Q: The target is 14 kDa phosphohistidine phosphatase.

Target sequence: MCTQTRAAALMANIPLADIDPSGVFKYVLIRVHSREEGDESEVDIVRGYGWAEYHADIYDKVSEELEKGGHLDCECIGGGRIKHDAQAKKIHVYGYSMGFGRANHAVATEKLQARYPDYEVTWANEGY

Starting minibinder sequence: QNNLGGEDEAPEETLKFFFQLRKAAEEYLSKISSKRERRRERKRFYRQIRLLLKEIKRRLRQQ

Backbone model:
């Protein structure tokens, strides 16, 4: 019998990547966990927005919304920056967060490539 | 490039301090065998790091 928790059902509806439509901005990689006993469900998601002064601003806003119902628990697993050149259909993932450290940019890139299948998505462990 | 100057533009001494702080935290956390406890402790450490970062940046702006 396949058992799906409320947390797993909620996770299925969380976009794996959501970023501003253009520009250079901070991003965080967030690991979303189930709070349900015995449920090891988890998913990593990409969030990046130009309004944020700190990586923590993004993480705090996104995690608060996701944790609201009491079924999900979030952890920031690093950050960086994204250059989103919508005209050229290019996304570049780089840098780090002074507070959270460098995200695994390859993971972020995988999720961004899935969201933007016609884009050239690249990454580098350089810059800030 | 709005908001690019916040968190990541700081004196070299400050950047080095936070790098060492994160490194020390992760070394400590790697010794916790329980995944659930390690997650809880990581969140606590990084919350304190974030608060400290914001306070240091606030003071630097006042200088």
């Amino acid at each position: 019998m396949c058992t799906q928790t409320r947390a797993a059902a909620l996770m299925a509806n969380i976009p794996l990547a959501d970023i501003d439509p253009s520009g250079v901005f901070k991003y965080v990689l967030i690991r979303v966990h189930s709070r349900e006993e015995g449920d090891e469900s988890e998913v990593d998601i990409v969030r990046g927005y130009g309004w944020a002064e700190y990586h923590a601003d993004i993480y705090d806003k996104v995690s608060e919304e996701l944790e609201k119902g009491g079924h999900l628990d979030c952890e920031c697993i690093g950050g960086g920056r994204i250059k989103h050149d919508a005209q050229a259909k290019k996304i570049h993932v780089y840098g780090y967060s002074m507070g959270f450290g460098r995200a695994n940019h390859a993971v972020a890139t995988e999720k961004l490539q899935a969201r933007y299948p016609d884009y050239e998505v690249t990454w580098a462990n350089e810059g800030y | 490039q709005n908001n690019l100057g916040g968190e990541d533009e700081a004196p070299e001494e400050t950047l080095k301090f936070f790098f060492q702080l994160r490194k020390a935290a992760e070394e400590y956390l790697s010794k916790i065998s329980s995944k659930r406890e390690r997650r809880r402790e990581r969140k606590r450490f990084y919350r304190q790091i974030r608060l400290l970062l914001k306070e240091i940046k606030r003071r630097l702006r006042q200088q």

A: Every structure and outcome here is a computed prediction, unconfirmed by experiment.

Q: Is Arg22 to Tyr in the binder a gain-of-affinity edit?

A: No, predicted affinity falls sharply. Arg22, in helix 1, hydrogen bonds to the backbone of target Met98 and lies against Phe100 and Gly101. The variant cannot be placed reliably on the target, so its contacts offer no explanation. The starting design remains the reference, the best so far, on which each step builds.

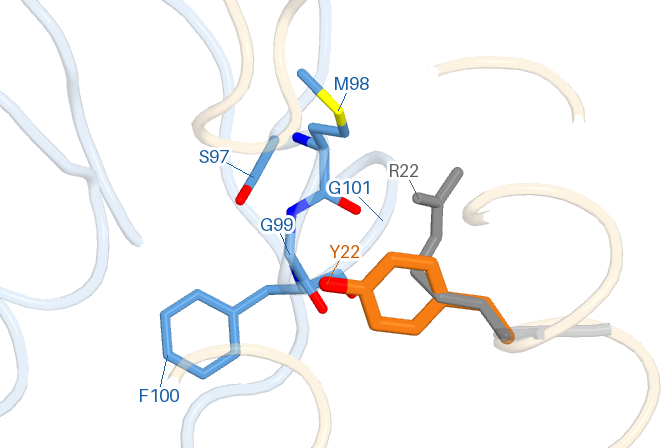
Arg22 to Tyr, overlaid on the earlier pose beside target Met98 to Gly101, with the old side chain gray, the new one orange and target residues blue. The close-ups each come from a single predicted structure, whose polar contacts are dashed; only those that persist from model to model count as bonds in the text.

Q: Would Lys57 to Met be worth keeping?

A: Yes, predicted binding improves, and this becomes the reference. Both side chains rest on target Tyr54 from helix 2, but uncharged methionine may suit the aromatic ring better. Elsewhere, the backbone of binder Gly6 gains a hydrogen bond to target Glu53, and binder Arg50 meets target Tyr59.

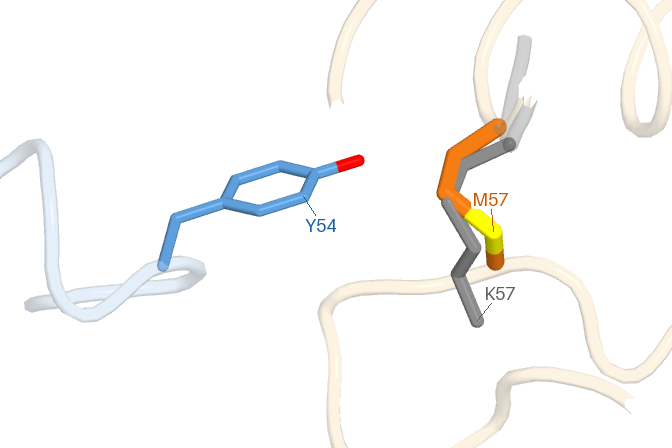
Lys57 to Met, beside target Tyr54.

Q: What's the binding verdict on Arg42 to Lys?

A: Unfavorable: modelled binding is weaker. Either residue at this helix 2 position touches target Glu75 and forms a salt bridge with it, so the contacts don't readily explain the loss. Arginine's broader charged group may hold the carboxylate better.

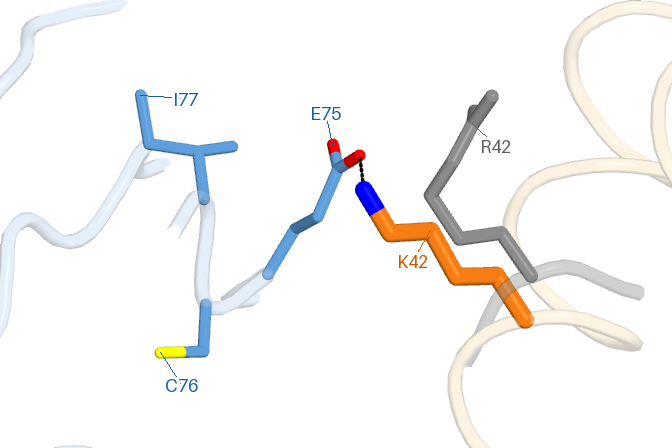
Arg42 to Lys, with target Glu75, Cys76 and Ile77.

Q: Say we put Arg42 to Asn into the binder. Gain, loss or no real change?

A: A large predicted loss. The salt bridge and packing with target Glu75 give way to a hydrogen bond, and the contacts that arrived with binder Met57 disappear. These two steps suggest that both charge and shape matter here, and Arg42 stays.

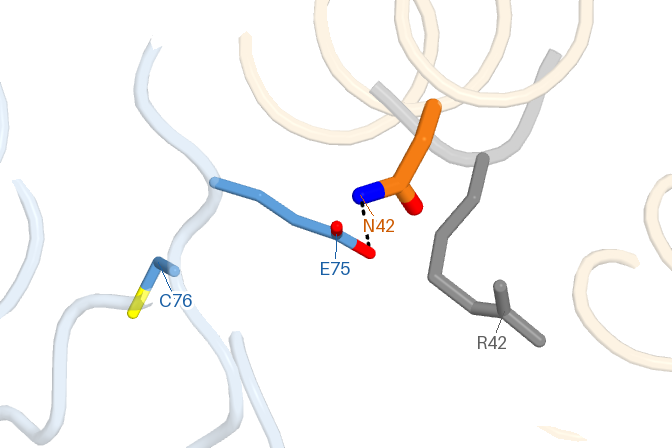
Arg42 to Asn, near target Glu75 and Cys76.

Q: Does Arg36 to Lys raise affinity?

A: No, computed affinity is essentially unchanged. Neither side chain makes lasting contact with the target from this part of helix 2, and the charge is the same. The reference keeps arginine.

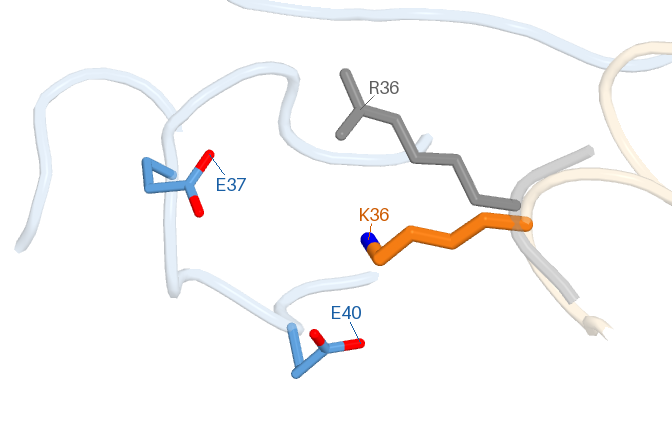
Arg36 to Lys, with target Glu37 and Glu40.

Q: If Arg61 to Gly were adopted, would it be worth keeping?

A: No, binding is expected to decline. Arg61, near the end of helix 2, forms a salt bridge with target Glu53, while glycine holds no contact and may also loosen the helix. Binder Gly6 and Arg50 lose touch with target Glu53 and Tyr59, respectively.

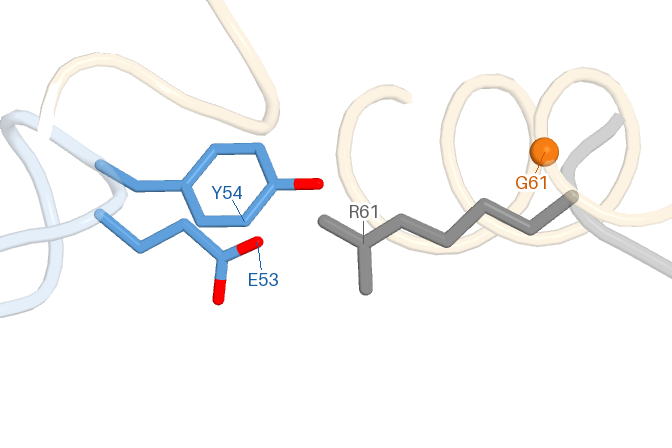
Arg61 to Gly, beside target Glu53 and Tyr54.

Q: What's the verdict on Arg39 to Asn?

A: Strongly unfavorable: predicted binding is much weaker. Arg39 extends from helix 2 to lie against His33, on a target strand, and hydrogen bond with it. Asparagine makes no steady contact, probably because it is too short, so Arg39 stays.

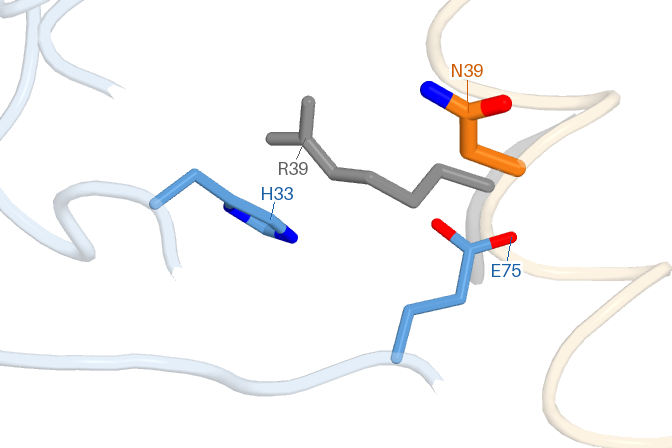
Arg39 to Asn, with target His33 and Glu75.

Q: Suppose we make Leu15 to Arg. Gain, loss or neither?

A: A predicted gain, and Arg15 joins Met57 in the reference. Leucine, in helix 1, touches target Met98. Arginine keeps that contact and also reaches target Tyr128, plausibly because its long stem can pack as leucine does while its charged tip suits an aromatic ring. Binder Gly6 loses its hydrogen bond to target Glu53, whose backbone now bonds to that of binder Glu7.

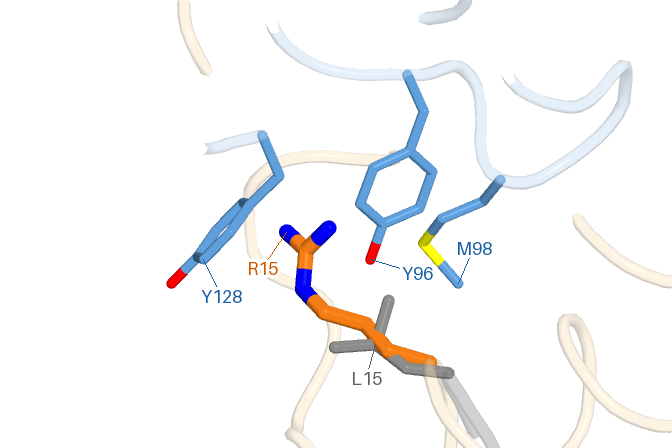
Leu15 to Arg, among target Tyr96, Met98 and Tyr128.

Q: Is Tyr46 to Asp an affinity gain?

A: No, modelled affinity stays about level, and tyrosine is retained. Tyr46, in helix 2, covers target Gly99 and Phe100, whereas aspartate touches only Phe100. Other shifts may cancel out: for example, binder Phe19 meets target Tyr96, while binder Lys43 loses its salt bridge to target Glu67.

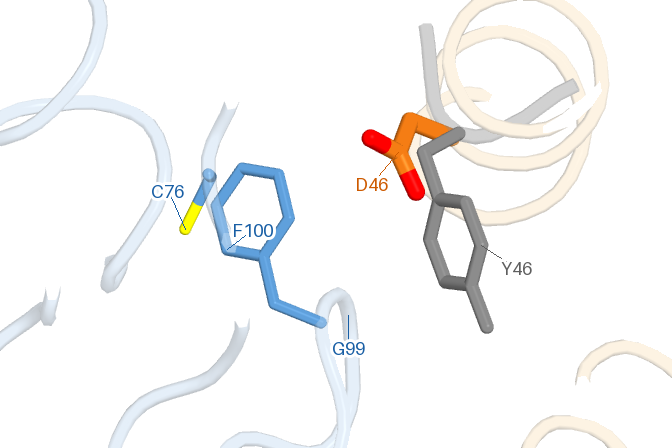
Tyr46 to Asp, with target Cys76, Gly99 and Phe100.

Q: Would Leu4 to Tyr be worth adopting?

A: Not especially; predicted binding barely changes. In the binder's opening loop, leucine only grazes target Lys26 and Arg81. Tyrosine settles against target Val24 and Arg81, but the backbone bond between binder Glu7 and target Glu53 is lost, perhaps offsetting the added packing.

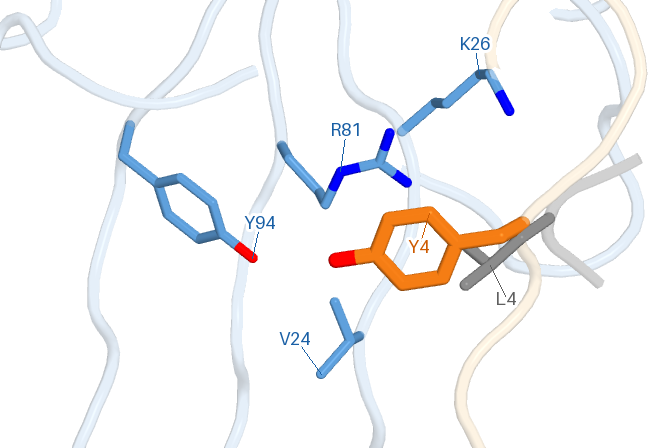
Leu4 to Tyr, near target Val24, Lys26 and Arg81.

Q: What's the binding verdict on Arg50 to Asn?

A: Favorable: computed binding is stronger, and Asn50 enters the reference. Arg50, in helix 2, contacts target Ala56, Tyr59 and Phe100 and pairs with Asp60. Asparagine gives up Tyr59 and the salt bridge, keeps Ala56 and Phe100, and tucks against target Gly99, hydrogen bonding to its backbone. A compact polar group seems to fit beside this loop better than a long charged one.

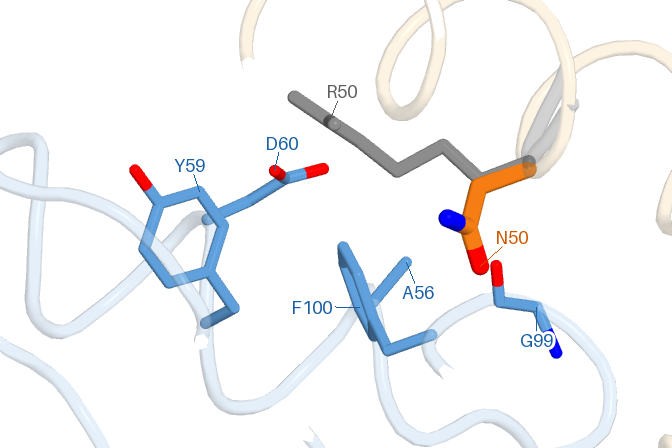
Arg50 to Asn, among target Ala56, Tyr59, Asp60, Gly99 and Phe100.

Q: Say we introduce Arg22 to Ile. Gain, loss or no real change?

A: No real change is predicted, so arginine stays. Isoleucine cannot make arginine's hydrogen bond to the backbone of target Met98, but it sits against target Gly99 and Phe100, and binder Arg42 adds packing with target Glu75. That hydrogen bond appears dispensable in this reference.

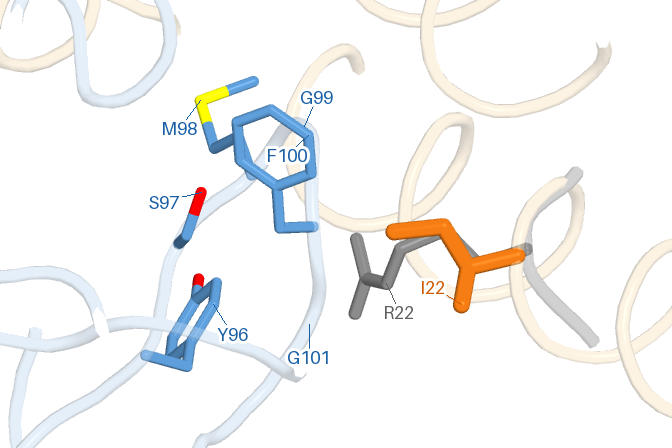
Arg22 to Ile, along target Tyr96 to Gly101.

Q: Does Tyr46 to Phe improve affinity?

A: No, expected affinity is about the same. Phenylalanine covers target Gly99 and Phe100 just as tyrosine does, which suggests that the hydroxyl adds little.

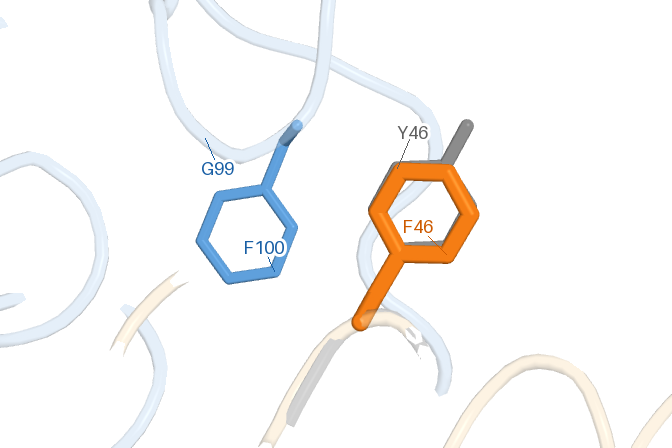
Tyr46 to Phe, beside target Gly99 and Phe100.

Q: If we made Glu7 to Asp, would it be worth keeping?

A: Not particularly; modelled binding hardly moves. From the opening loop, Glu7 hydrogen bonds with target Glu53, His55 and Met98. The shorter aspartate loses those bonds but still touches target Tyr54 and Met98, and a new salt bridge with target Lys26 may compensate. Binder Arg61 also gains a hydrogen bond to target Tyr54.

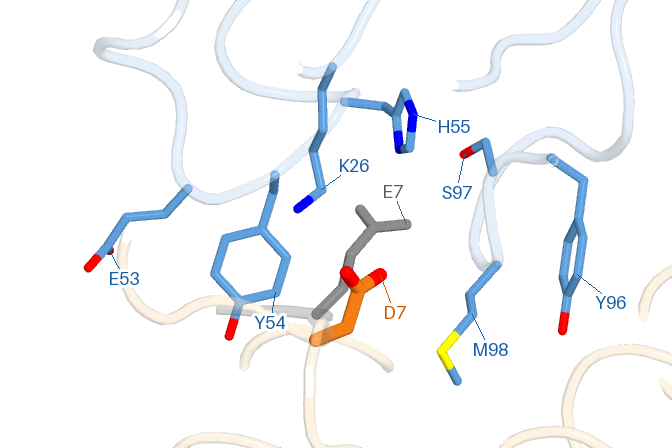
Glu7 to Asp, among target Lys26, Glu53, Tyr54, His55 and Met98.

Q: What's the verdict on Asn50 to Tyr?

A: Unfavorable: predicted binding weakens, so Asn50 stays. Tyrosine leans on target Tyr54 and Ala56, giving up the contacts with Gly99 and Phe100, including the backbone hydrogen bond. The ring may be too bulky to sit where asparagine does, and new contacts from binder Asn2 and Asn3 apparently fail to make up the difference.

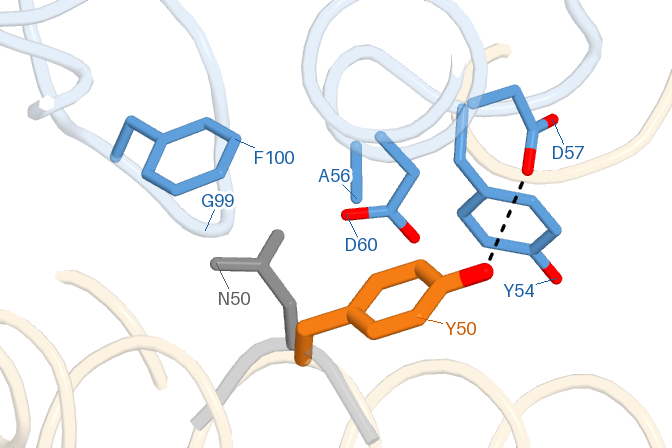
Asn50 to Tyr, with target Tyr54, Ala56, Gly99 and Phe100.

Q: Suppose the binder carries Tyr46 to Gln. Gain, loss or neither?

A: Neither, by prediction. Glutamine keeps target Phe100 and trades Gly99 for a hydrogen bond to the backbone of target Cys76. Binder Asn50 also loses its bond to target Gly99, so that bond alone may not explain asparagine's advantage.

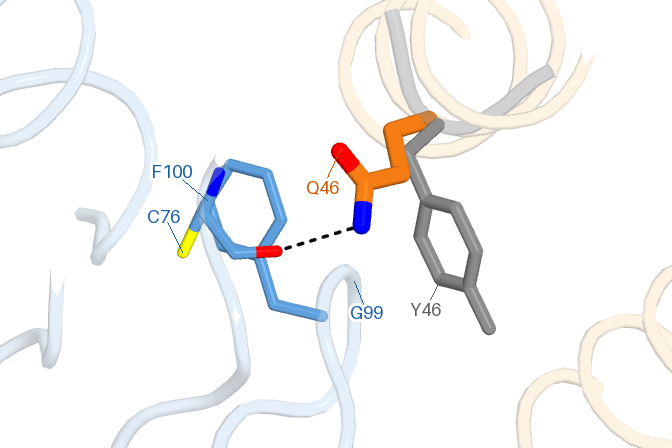
Tyr46 to Gln, near target Cys76, Gly99 and Phe100.

Q: Is Arg22 to Trp a gain-of-affinity edit?

A: No, computed affinity is about unchanged. Tryptophan leaves target Met98 and Phe100 to lie against Gly101 and Arg102, while binder Phe19 picks up target Tyr96. Since this large ring is tolerated, bulk alone cannot explain the tyrosine result in the first step, which involves an earlier reference.

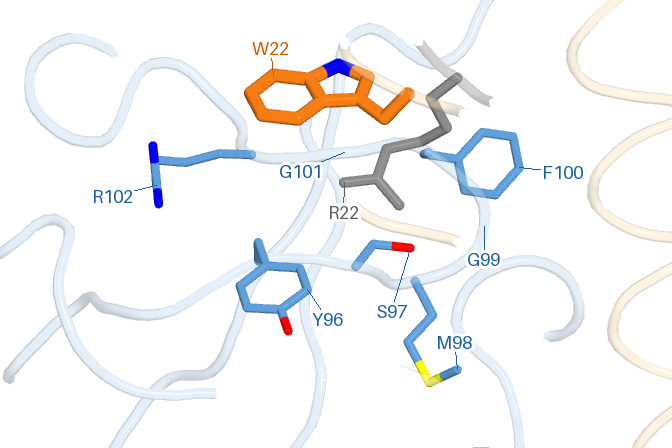
Arg22 to Trp, along target Tyr96 to Arg102.

Q: Would Gln20 to Arg be worth keeping for binding?

A: Not especially; predicted binding barely shifts. Neither residue engages the target from this helix 1 position, so the added charge seems to have no partner.

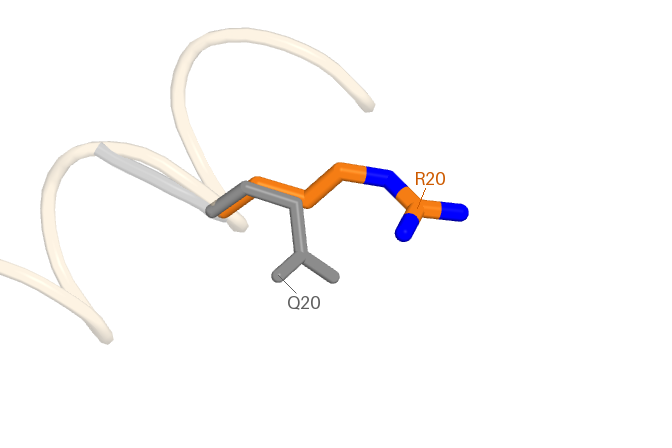
Gln20 to Arg, with no target residue near enough to draw.

Q: What's the binding verdict on Lys54 to Arg?

A: Indifferent: no real change is expected, and the reference stands. Lys54, in helix 2, rests on target Tyr54 and forms a salt bridge with Asp57. Arginine keeps both and adds a bridge to target Asp60, which may bring little because water competes for surface charges.

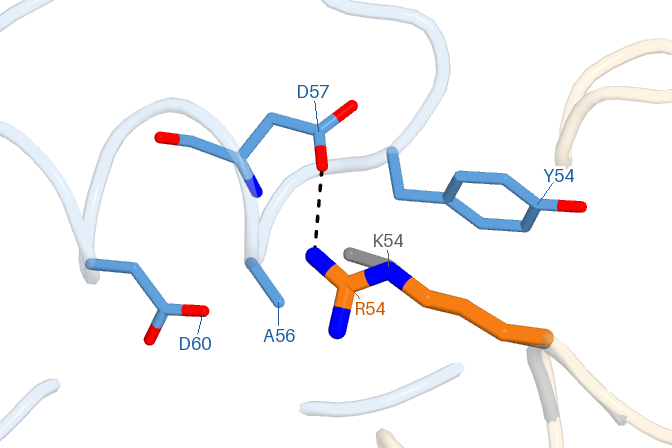
Lys54 to Arg, with target Tyr54, Asp57 and Asp60.

Q: Which design ranks best overall?

A: The one combining Leu15 to Arg, Arg50 to Asn and Lys57 to Met. It is predicted to bind far better than the start, with a confidently modelled interface.

Its sequence: QNNLGGEDEAPEETRKFFFQLRKAAEEYLSKISSKRERRRERKRFYRQINLLLKEIMRRLRQQ

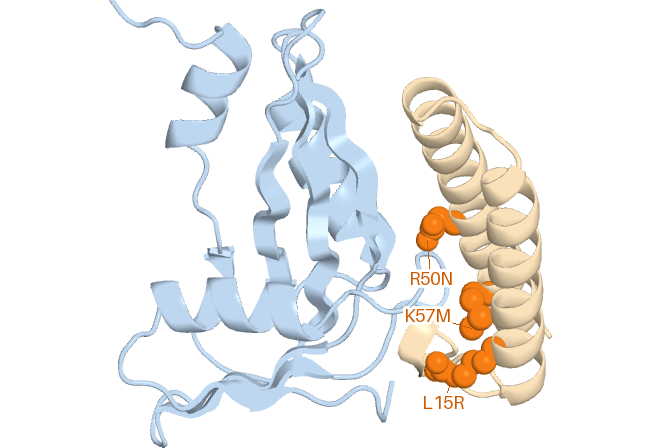
The whole final complex, with the target pale blue, the binder pale orange and side chains that differ from the start as orange spheres.

Q: What does this target want from a binder?

A: Along the target's strands, the predictions favor arginine at binder positions 39 and 42, against His33 and Glu75. They also favor methionine at 57 against target Tyr54, arginine at 15 spanning target Met98 and Tyr128, and a compact asparagine at 50 beside target Gly99 and Phe100. Binder Phe18 and Leu53 add packing around target Met98, and binder Asp8 and Lys43 add salt bridges, though no step tests those four.

Binder position 46 accepts aromatic, polar or acidic side chains, 7 takes either acid, and 54 takes lysine or arginine. The predictions argue against asparagine at 39 or 42, even lysine at 42, and tyrosine at 50. In earlier references they also disfavor tyrosine at 22 and glycine at 61, although 22 later tolerates isoleucine and tryptophan, and Arg61 has no steady contact in the final complex.